The starting design is an antibody Fv set against a DUF1674 domain-containing protein from an Alphaproteobacteria bacterium. Every structure and outcome here is a computed prediction, and nothing has been measured in an assay.

Target: MSSTPPDKPDTTAAPPPDEQERRAKQSYEQGIIERGEAAVADAEGRLPPGATHEITGHDEAGRPILKRRRFSAF

Starting design: VH: EVHLVESGGGLVQPGRSLRLSCAASGFTFGYSDMHWVRQAPGKGLEWVSDIDEDGDQIGYADSVKGRFTVSRDNAKNSLYLQMNSLRGEDTAIYYCAKESMMPPDPRYVLLDVWGQGTTVTVSS VL: DIQMTQSPILLSASVGDRVTITCRASQSIGSYLNWYQQRTNGSPRLLIYAASTLQSGVPSRFSGSGSGTDFTLTINSLQPDDEADYYCQQMGVTPTSTFGAGTRLEIK

Predicted complex (target, then binder):
């Protein structure tokens, strides 16, 4: 099954992710963080070797907000 | 449970435009990158375009670049393909496809769910 | 773009046979190679990703191997429902994706 966290949904509501899907995504992302695969991009927008996700900010609970980078060549 | 349904295909003259839609259900649409893939009659699969979950990262095949525009509306669970300046070689079945959300290695990109397709015929 | 060359174009075999379909990339793509099945009048179905990982729900008689430029899809003990077109796809190495031209598997 599916998911990547939103920056935001647009206007007409899809339902929020169900609780199982949301928790699975959080667990998946926690693994990314613990393995050191998430990083803040440098001034040129690059991630260090081994990173698969960019940290774009933090939510209200202080958890990193992740955005997946789509190309492995970076 | 996961379904993708394409619509908007039809018969059009060269040089005209057509807009395809793909309605998604059974998953959180805004968590998934989405793709368009086409198949000309009697031919193989040709990747057309992709778009990431929030629309920031978009790719096009060279054959459609400048003529086609992919977009999404996550509030409507919908993916779109605006096709301008249509040519005979654009005649195909157009599929939307969903990228797997949580691959074991996040570098892998795989299209795990496909719609049934919508047919576009470009003919004089 | 990375060219993907499939062979054979057409393959005819009998129920119970083992068959192989090959796919060659014009440059190294590591293991970023997927295989899809498309039955007559059907949509593509993901079989294998990451060159060798079997997608959930796909029978274990399907297997994939290879890395770099040369890849193989193997079907052991062909079943009648395996009659289909098969496509390899590279994805994740460059901003574009490419499919092979396909292999039609006919079952006698």
């Amino acid at each position: 099954m599916s998911s990547t966290p939103p920056d935001k949904p647009d206007t007409t509501a899809a339902p929020p992710p169900d609780e199982q899907e949301r928790r699975a995504k959080q667990s998946y992302e926690q693994g990314i963080i613990e393995r050191g695969e998430a990083a803040v991009a440098d001034a040129e927008g690059r991630l260090p070797p081994g990173a698969t996700h960019e940290i774009t900010g933090h939510d209200e609970a202080g958890r990193p907000i992740l955005k997946r980078r789509r190309f492995s060549a970076f | 449970e996961v379904h993708l349904v394409e619509s908007g295909g039809g018969l059009v003259q060269p040089g005209r435009s057509l807009r395809l839609s793909c309605a998604a259900s059974g998953f959180t649409f805004g968590y998934s990158d989405m793709h368009w893939v086409r198949q000309a009659p009697g031919k193989g699969l040709e990747w057309v375009s992709d778009i990431d979950e929030d629309g920031d990262q978009i790719g096009y095949a060279d054959s459609v670049k400048g003529r086609f525009t992919v977009s999404r509306d996550n509030a409507k669970n919908s993916l779109y393909l605006q096709m301008n300046s249509l040519r005979g070689e654009d005649t195909a079945i157009y599929y939307c496809a969903k990228e797997s959300m949580m691959p074991p290695d996040p570098r892998y990109v795989l299209l795990d769910v496909w719609g049934q397709g919508t047919t576009v015929t470009v003919s004089s | 773009d990375i060219q993907m060359t499939q062979s054979p174009i057409l393959l005819s075999a009998s129920v119970g046979d083992r068959v192989t379909i090959t796919c060659r990339a014009s440059q190294s793509i590591g293991s970023y190679l997927n295989w899809y099945q498309q039955r007559t009048n059907g949509s593509p179905r993901l079989l294998i990703y990451a060159a060798s990982t079997l997608q959930s729900g796909v029978p274990s008689r399907f297997s994939g191997s290879g890395s770099g430029t040369d890849f193989t899809l193997t079907i052991n003990s062909l079943q009648p429902d395996d009659e289909a077109d098969y496509y390899c796809q590279q994805m994740g190495v460059t901003p574009t994706s490419t499919f092979g031209a396909g292999t039609r598997l006919e079952i006698k």

HC and LC mark the binder's heavy and light chains, each numbered sequentially rather than by an antibody scheme. Acidic HC residues face a basic stretch of the target: Asp52, Asp54 and Asp56 form salt bridges with target Lys67, Asp33 and Glu99 with Arg68, and Asp33 and Asp50 with Arg70. Along a target helix, HC Thr28 hydrogen-bonds to Glu21, HC Tyr31 lies against Glu21 and Lys25, and HC Met102 covers Ala24, Lys25 and Tyr28. HC Pro106, in CDR-H3, rests on target Thr52 and His53.

We begin with HC T28W+D54E+P106Y+R107K. Verdict: a large predicted loss. No reliable pose emerges. The bulky rings at 28 and 106 may not fit where smaller residues met the target, but the mutations cannot be judged separately.

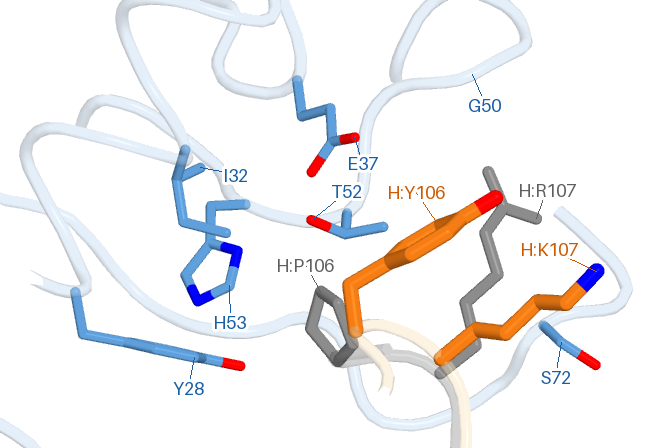
HC P106Y and R107K overlaid on the earlier pose near target Thr52 and His53, with old side chains gray, new ones orange and target residues blue. Throughout, dashed lines are the polar contacts of just the one model drawn; the description keeps to bonds found in a majority of the models.

The HC G26V+F27L+P106A change leaves predicted affinity about the same. HC Ala106 keeps target Thr52 and the backbone hydrogen bond to Arg68 but lets go of His53. The pose shifts, HC Leu27 reaches target Pro17, and HC Asp33 loses its bridge to Arg68. Gains and losses may cancel.

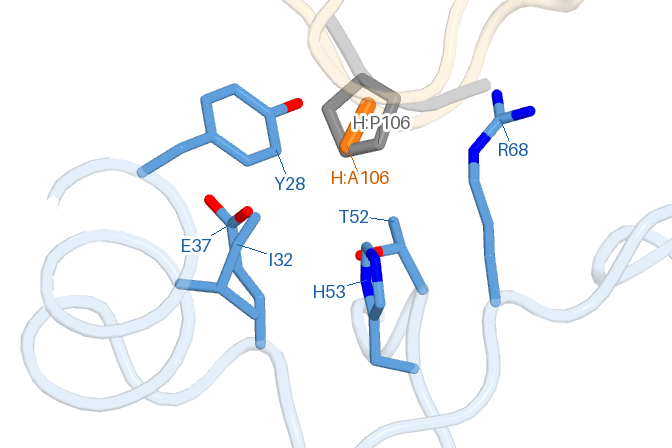
HC P106A with target Thr52, His53 and Arg68.

When HC P103L is modeled, the complex is stabilized, and this design becomes the current lead. Leucine keeps the backbone hydrogen bond to target Tyr28. As the pose shifts, HC Tyr31 gains target Arg22 and HC Met101 gains Arg68. Releasing proline's constraint plausibly lets the loop settle better.

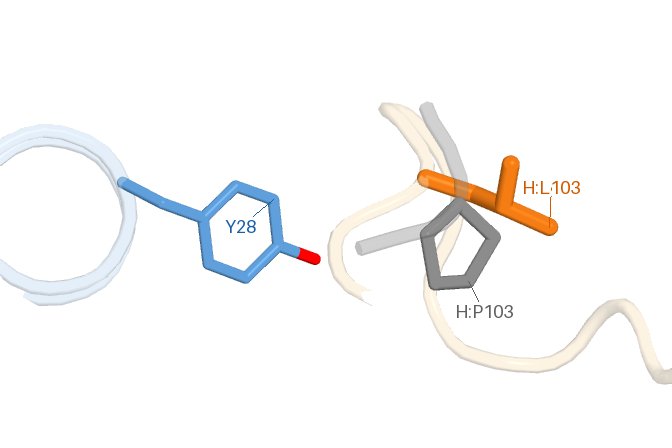
HC P103L beside target Tyr28.

Take HC Y31T+M102R+P104W with LC V93Y. Verdict: a large predicted loss. The binder has no dependable placement. Both HC Tyr31 and Met102 lay against the target helix, and arginine at 102 would put positive charge near target Lys25, a possible but unisolated cause.

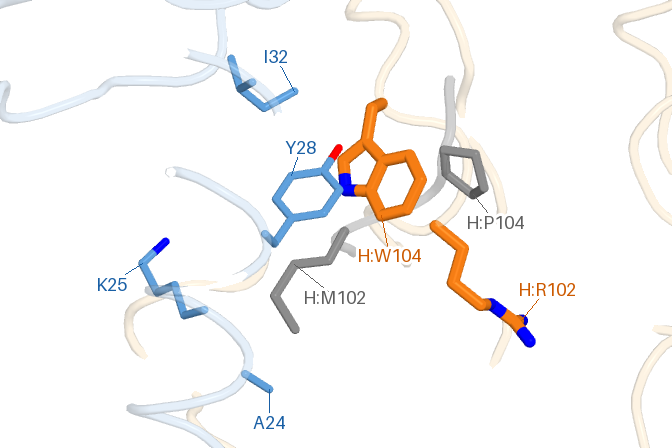
HC M102R and P104W overlaid on the earlier pose, with target Ala24, Lys25, Tyr28 and Ile32.

The HC M101F change lowers predicted affinity. Methionine lay against target Arg68, whereas phenylalanine only grazes Glu21, and HC Tyr108 loses its backbone hydrogen bond to Arg68. A flexible chain seems to suit this spot better than a rigid ring.

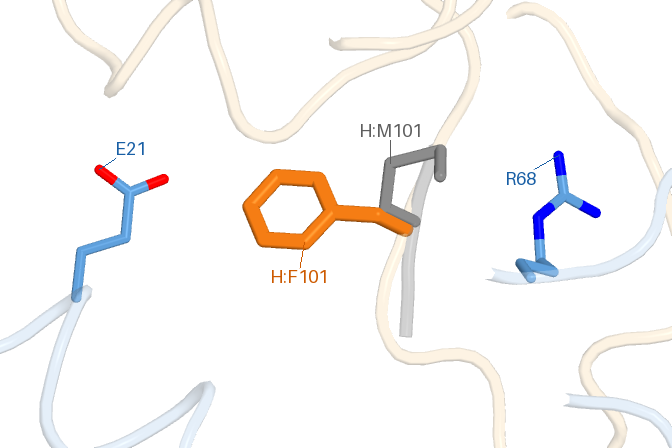
HC M101F with target Glu21 and Arg68.

Modeling HC D52E+D56E+E99K+P106L strongly destabilizes the complex. No pose can be trusted. The mutations lengthen the acids at HC 52 and 56, which paired with target Lys67, and reverse the charge facing Arg68. Repulsion from HC Lys99 is a reasonable suspect.

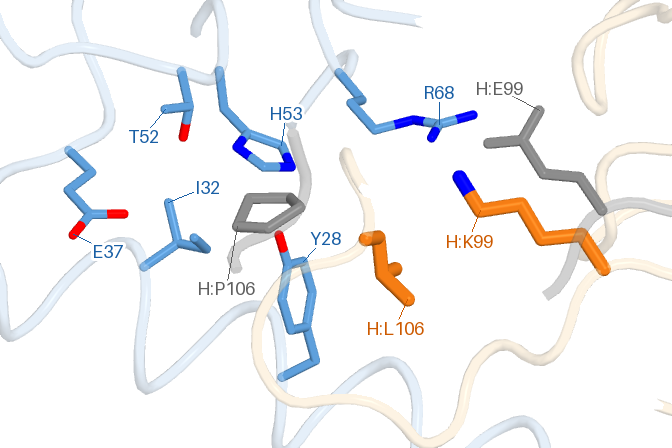
HC P106L and E99K with target Thr52, His53 and Arg68.

Consider HC F29L+M102F+L110Y+L111I. Verdict: a predicted gain, and the current lead takes on all four. Only position 102 steadily touches the target, with phenylalanine covering Ala24, Lys25 and Tyr28 as methionine did. HC Pro106 now packs against target Arg68, and LC Tyr32 and Gly92 engage Ser72, though a few HC contacts lapse. A flat ring may suit the helix face, but the other mutations could help by reshaping the loops.

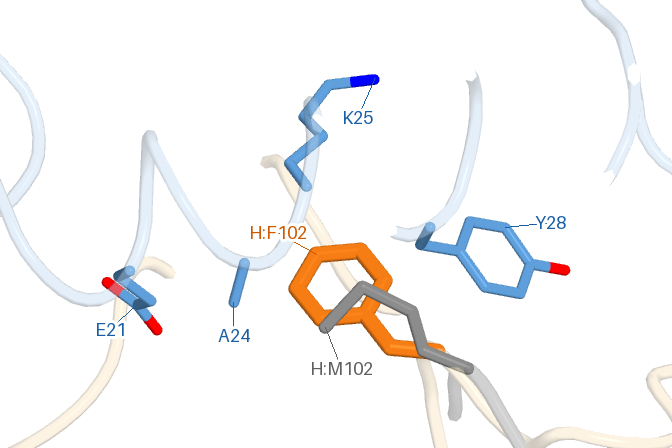
HC M102F against target Ala24, Lys25 and Tyr28.

Combining HC D33F+I58R+L103V with LC G92Q barely alters predicted affinity. HC Phe33 replaces salt bridges with packing against target Arg68 and Arg70, a recognized way for aromatic rings to meet arginine. HC Arg58 and LC Gln92 make hydrogen bonds to Arg70, which may offset the lost charge.

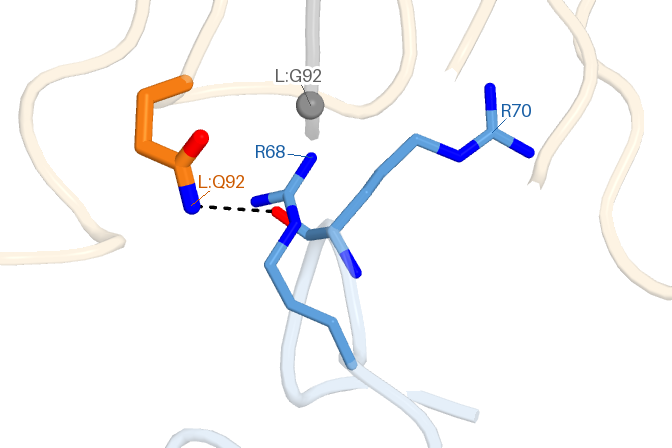
LC G92Q with target Arg68 and Arg70.

With HC T28V+D33G+D50N+P106I modeled, the complex is greatly destabilized. HC Ile106 retains proline's contacts, but Val28 cannot make a side-chain hydrogen bond to target Glu21, and the salt bridges from HC 33 and 50 vanish. HC Glu53 and Glu99 pick up target Arg70, apparently without making up the difference. Unlike phenylalanine, glycine at 33 offers the arginines no side chain.

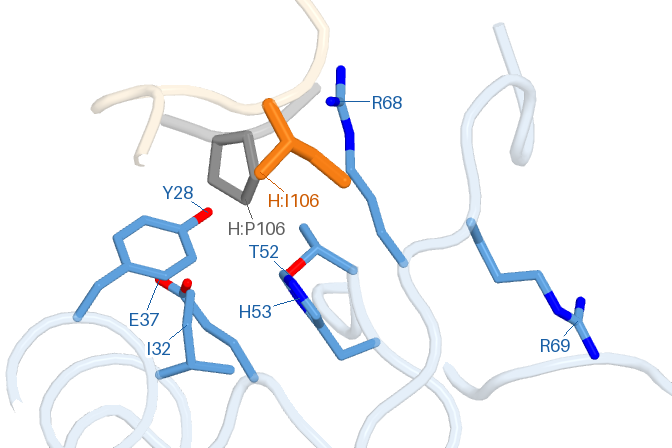
HC P106I among target Thr52, His53 and Arg68.

Now HC F102Q. Verdict: a large predicted loss. Glutamine keeps target Tyr28 but gives up Ala24 and Lys25, and a new bridge from HC Glu53 to Lys25 does not rescue it. This single mutation suggests that the helix face needs broad nonpolar cover.

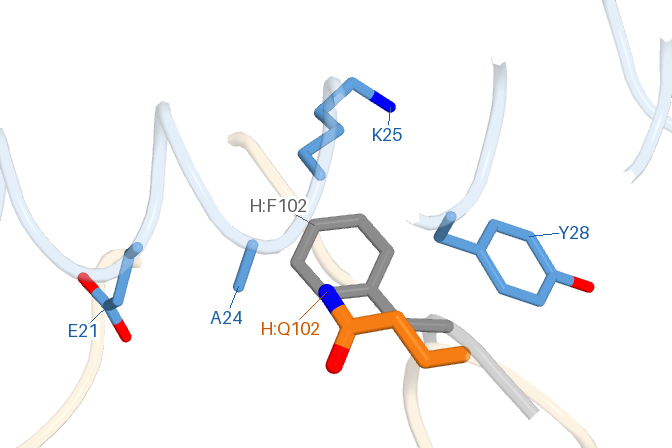
HC F102Q with target Ala24, Lys25 and Tyr28.

The HC Y31R+D54K+F102Y change sharply reduces predicted affinity. The pose shifts, and none of the new residues holds a steady contact. HC Arg31 and Lys54 put positive charge where their predecessors met target Lys25 and Lys67, so repulsion is plausible.

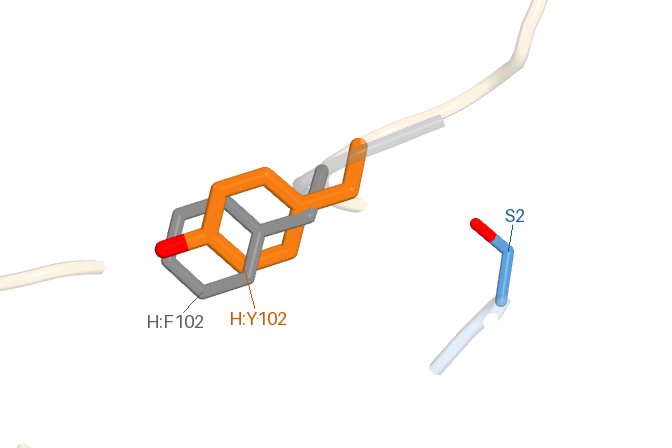
HC F102Y with the old binder overlaid on the new pose, and target Ser2 drawn.

When HC L103W is modeled, the complex is markedly destabilized. Leucine only brushes target Tyr28 in the current lead. Tryptophan reaches Arg68 instead, while HC Pro106 loses that arginine and HC Arg107 loses target Thr52. The large ring probably displaces its own loop, so a new contact can cost more than it brings.

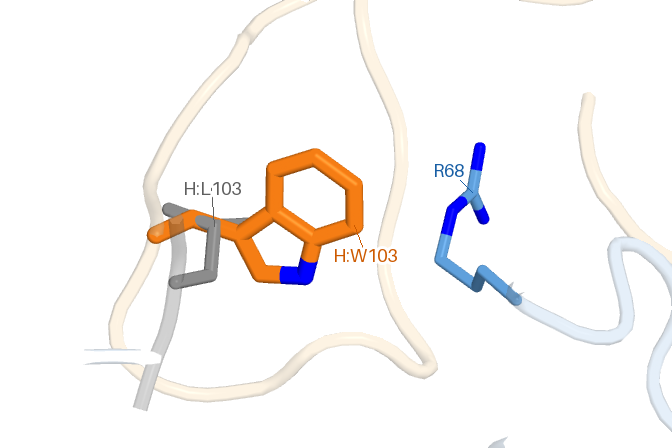
HC L103W beside target Arg68.

Turn to LC P95E. Verdict: neutral in the prediction. Glutamate packs against target Phe71 as proline did, presumably through its methylene groups, and its charge finds no salt-bridge partner.

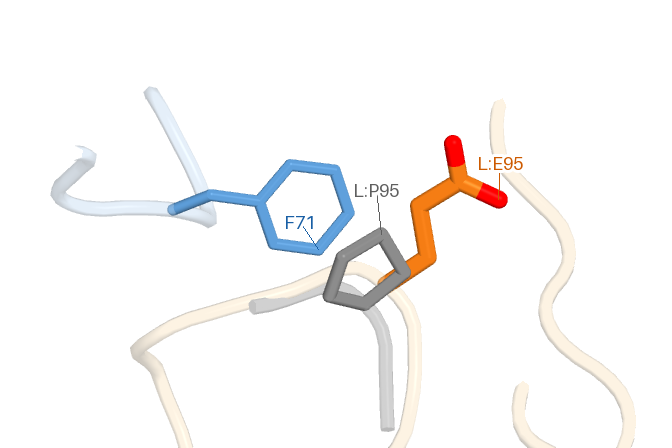
LC P95E beside target Phe71.

The HC F27Y+Y31I+F102I change greatly weakens predicted binding. HC Tyr27 gains packing against target Glu21, but Ile31 loses Lys25, Ile102 keeps only Tyr28, and Thr28 loses a hydrogen bond to Glu21. Being hydrophobic may not be enough, since branched isoleucine covers less of the helix than the rings did.

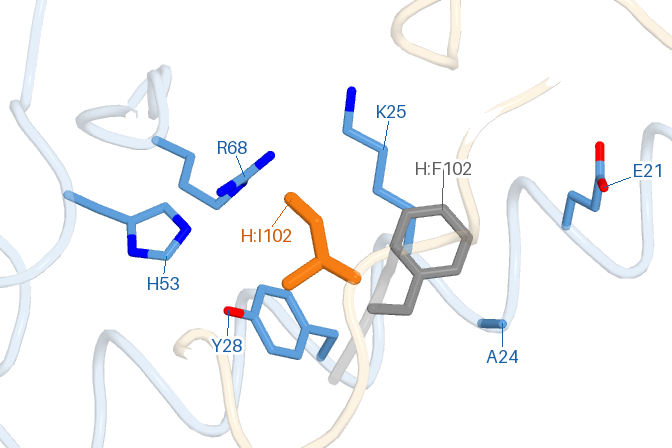
HC F102I with target Ala24, Lys25 and Tyr28.

Modeled alone, HC F102Y leaves the complex about as stable. Tyrosine holds target Lys25 and Tyr28, though not Ala24, and HC Leu103 regains its backbone hydrogen bond to Tyr28. Either ring is therefore tolerated, which points to Y31R and D54K, or the combination, in the earlier design containing F102Y.

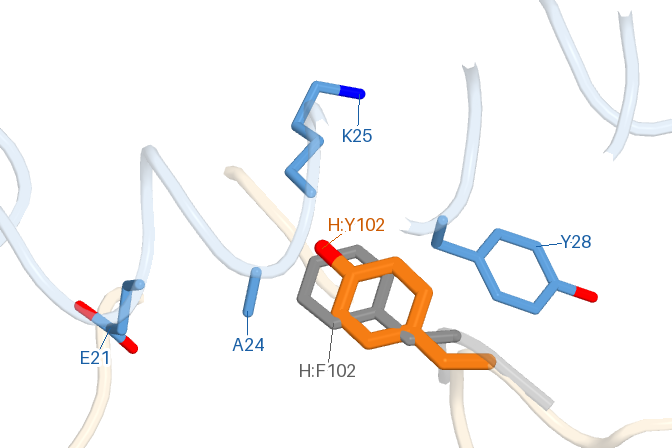
HC F102Y with target Ala24, Lys25 and Tyr28.

Take HC L29F+P106G with LC V93F. Verdict: a large predicted loss. HC Gly106 merely skims the target, losing proline's packing and its backbone hydrogen bond to Arg68, and LC Tyr32 leaves target Ser72. Alanine kept that bond, so glycine may be too small or flexible, although the other mutations could contribute.

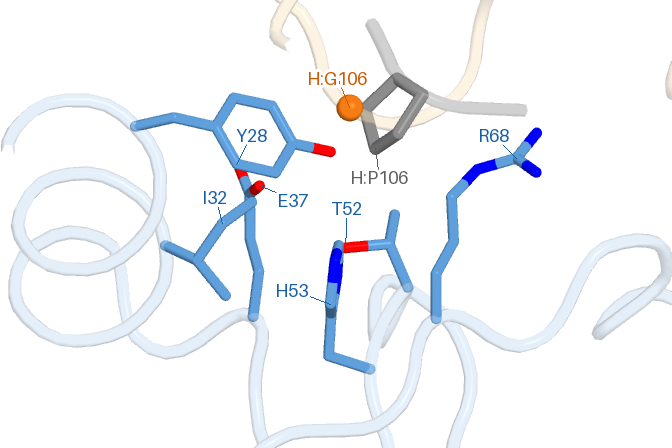
HC P106G near target Thr52, His53 and Arg68.

The HC D52N+S100D+V109P change raises predicted affinity and becomes the current lead. HC Asn52 still packs against target Arg70, but the bridges from HC 52 and 54 to Lys67 disappear. HC Gln57 gains a hydrogen bond to Arg70, and HC Leu103 engages Tyr28 and Arg68. HC Asp100 and Pro109 make little or no contact and may instead shape CDR-H3. The contacts do not settle which mutation matters.

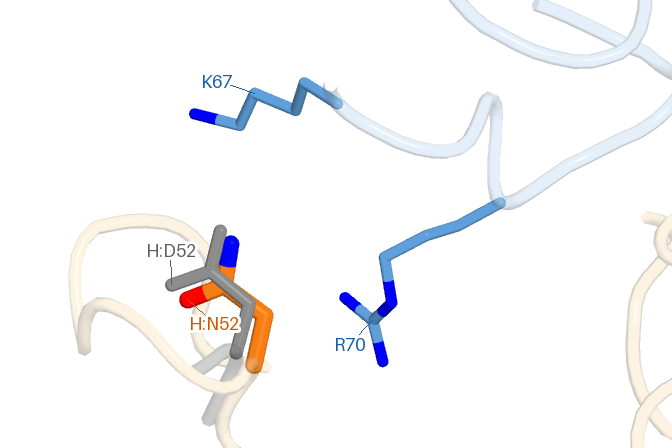
HC D52N with target Lys67 and Arg70.

This is the best design overall, predicted to bind far better than the start, with a confidently modeled interface. It carries HC F29L+D52N+S100D+M102F+P103L+V109P+L110Y+L111I and an unchanged LC.

Final design: VH: EVHLVESGGGLVQPGRSLRLSCAASGFTLGYSDMHWVRQAPGKGLEWVSDINEDGDQIGYADSVKGRFTVSRDNAKNSLYLQMNSLRGEDTAIYYCAKEDMFLPDPRYPYIDVWGQGTTVTVSS VL: DIQMTQSPILLSASVGDRVTITCRASQSIGSYLNWYQQRTNGSPRLLIYAASTLQSGVPSRFSGSGSGTDFTLTINSLQPDDEADYYCQQMGVTPTSTFGAGTRLEIK

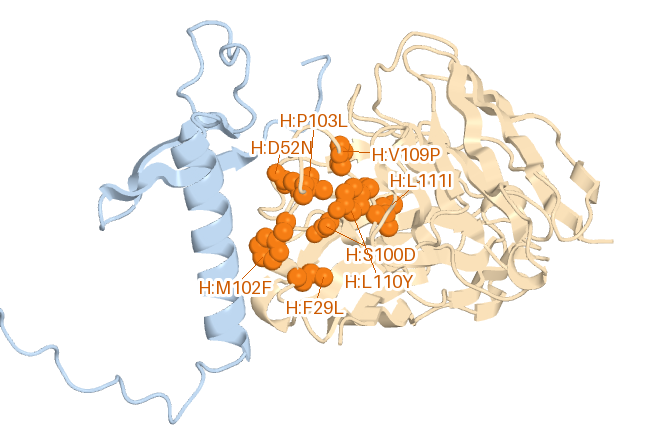
The final complex, target pale blue and binder pale orange, with side chains that differ from the start as orange spheres.

On the target helix at Ala24, Lys25 and Tyr28, the predictions favor phenylalanine or tyrosine at HC 102, and disfavor glutamine. The best design also keeps HC Tyr31 and the hydrogen-bonding Thr28 beside target Glu21. In CDR-H3, the predictions prefer methionine to phenylalanine at 101, and leucine to proline or tryptophan at 103. Proline at HC 106 is the safest choice against target Thr52, His53 and Arg68, with alanine tolerated in one combination.

Around target Arg68 and Arg70, they favor keeping HC Asp33, Asp50 and Glu99, although a ring at 33 can serve alongside other mutations. At target Lys67, the bridge from HC Asp56 remains while its neighbors' bridges appear dispensable. The LC meets the target's tail, Phe71 to Phe74, through packing and backbone hydrogen bonds, and accepts proline or glutamate at 95. On the evidence of combined mutations, the predictions argue against placing positive charge opposite target Lys25, Lys67 or Arg68, and against stripping the arginines of their acidic partners without a replacement.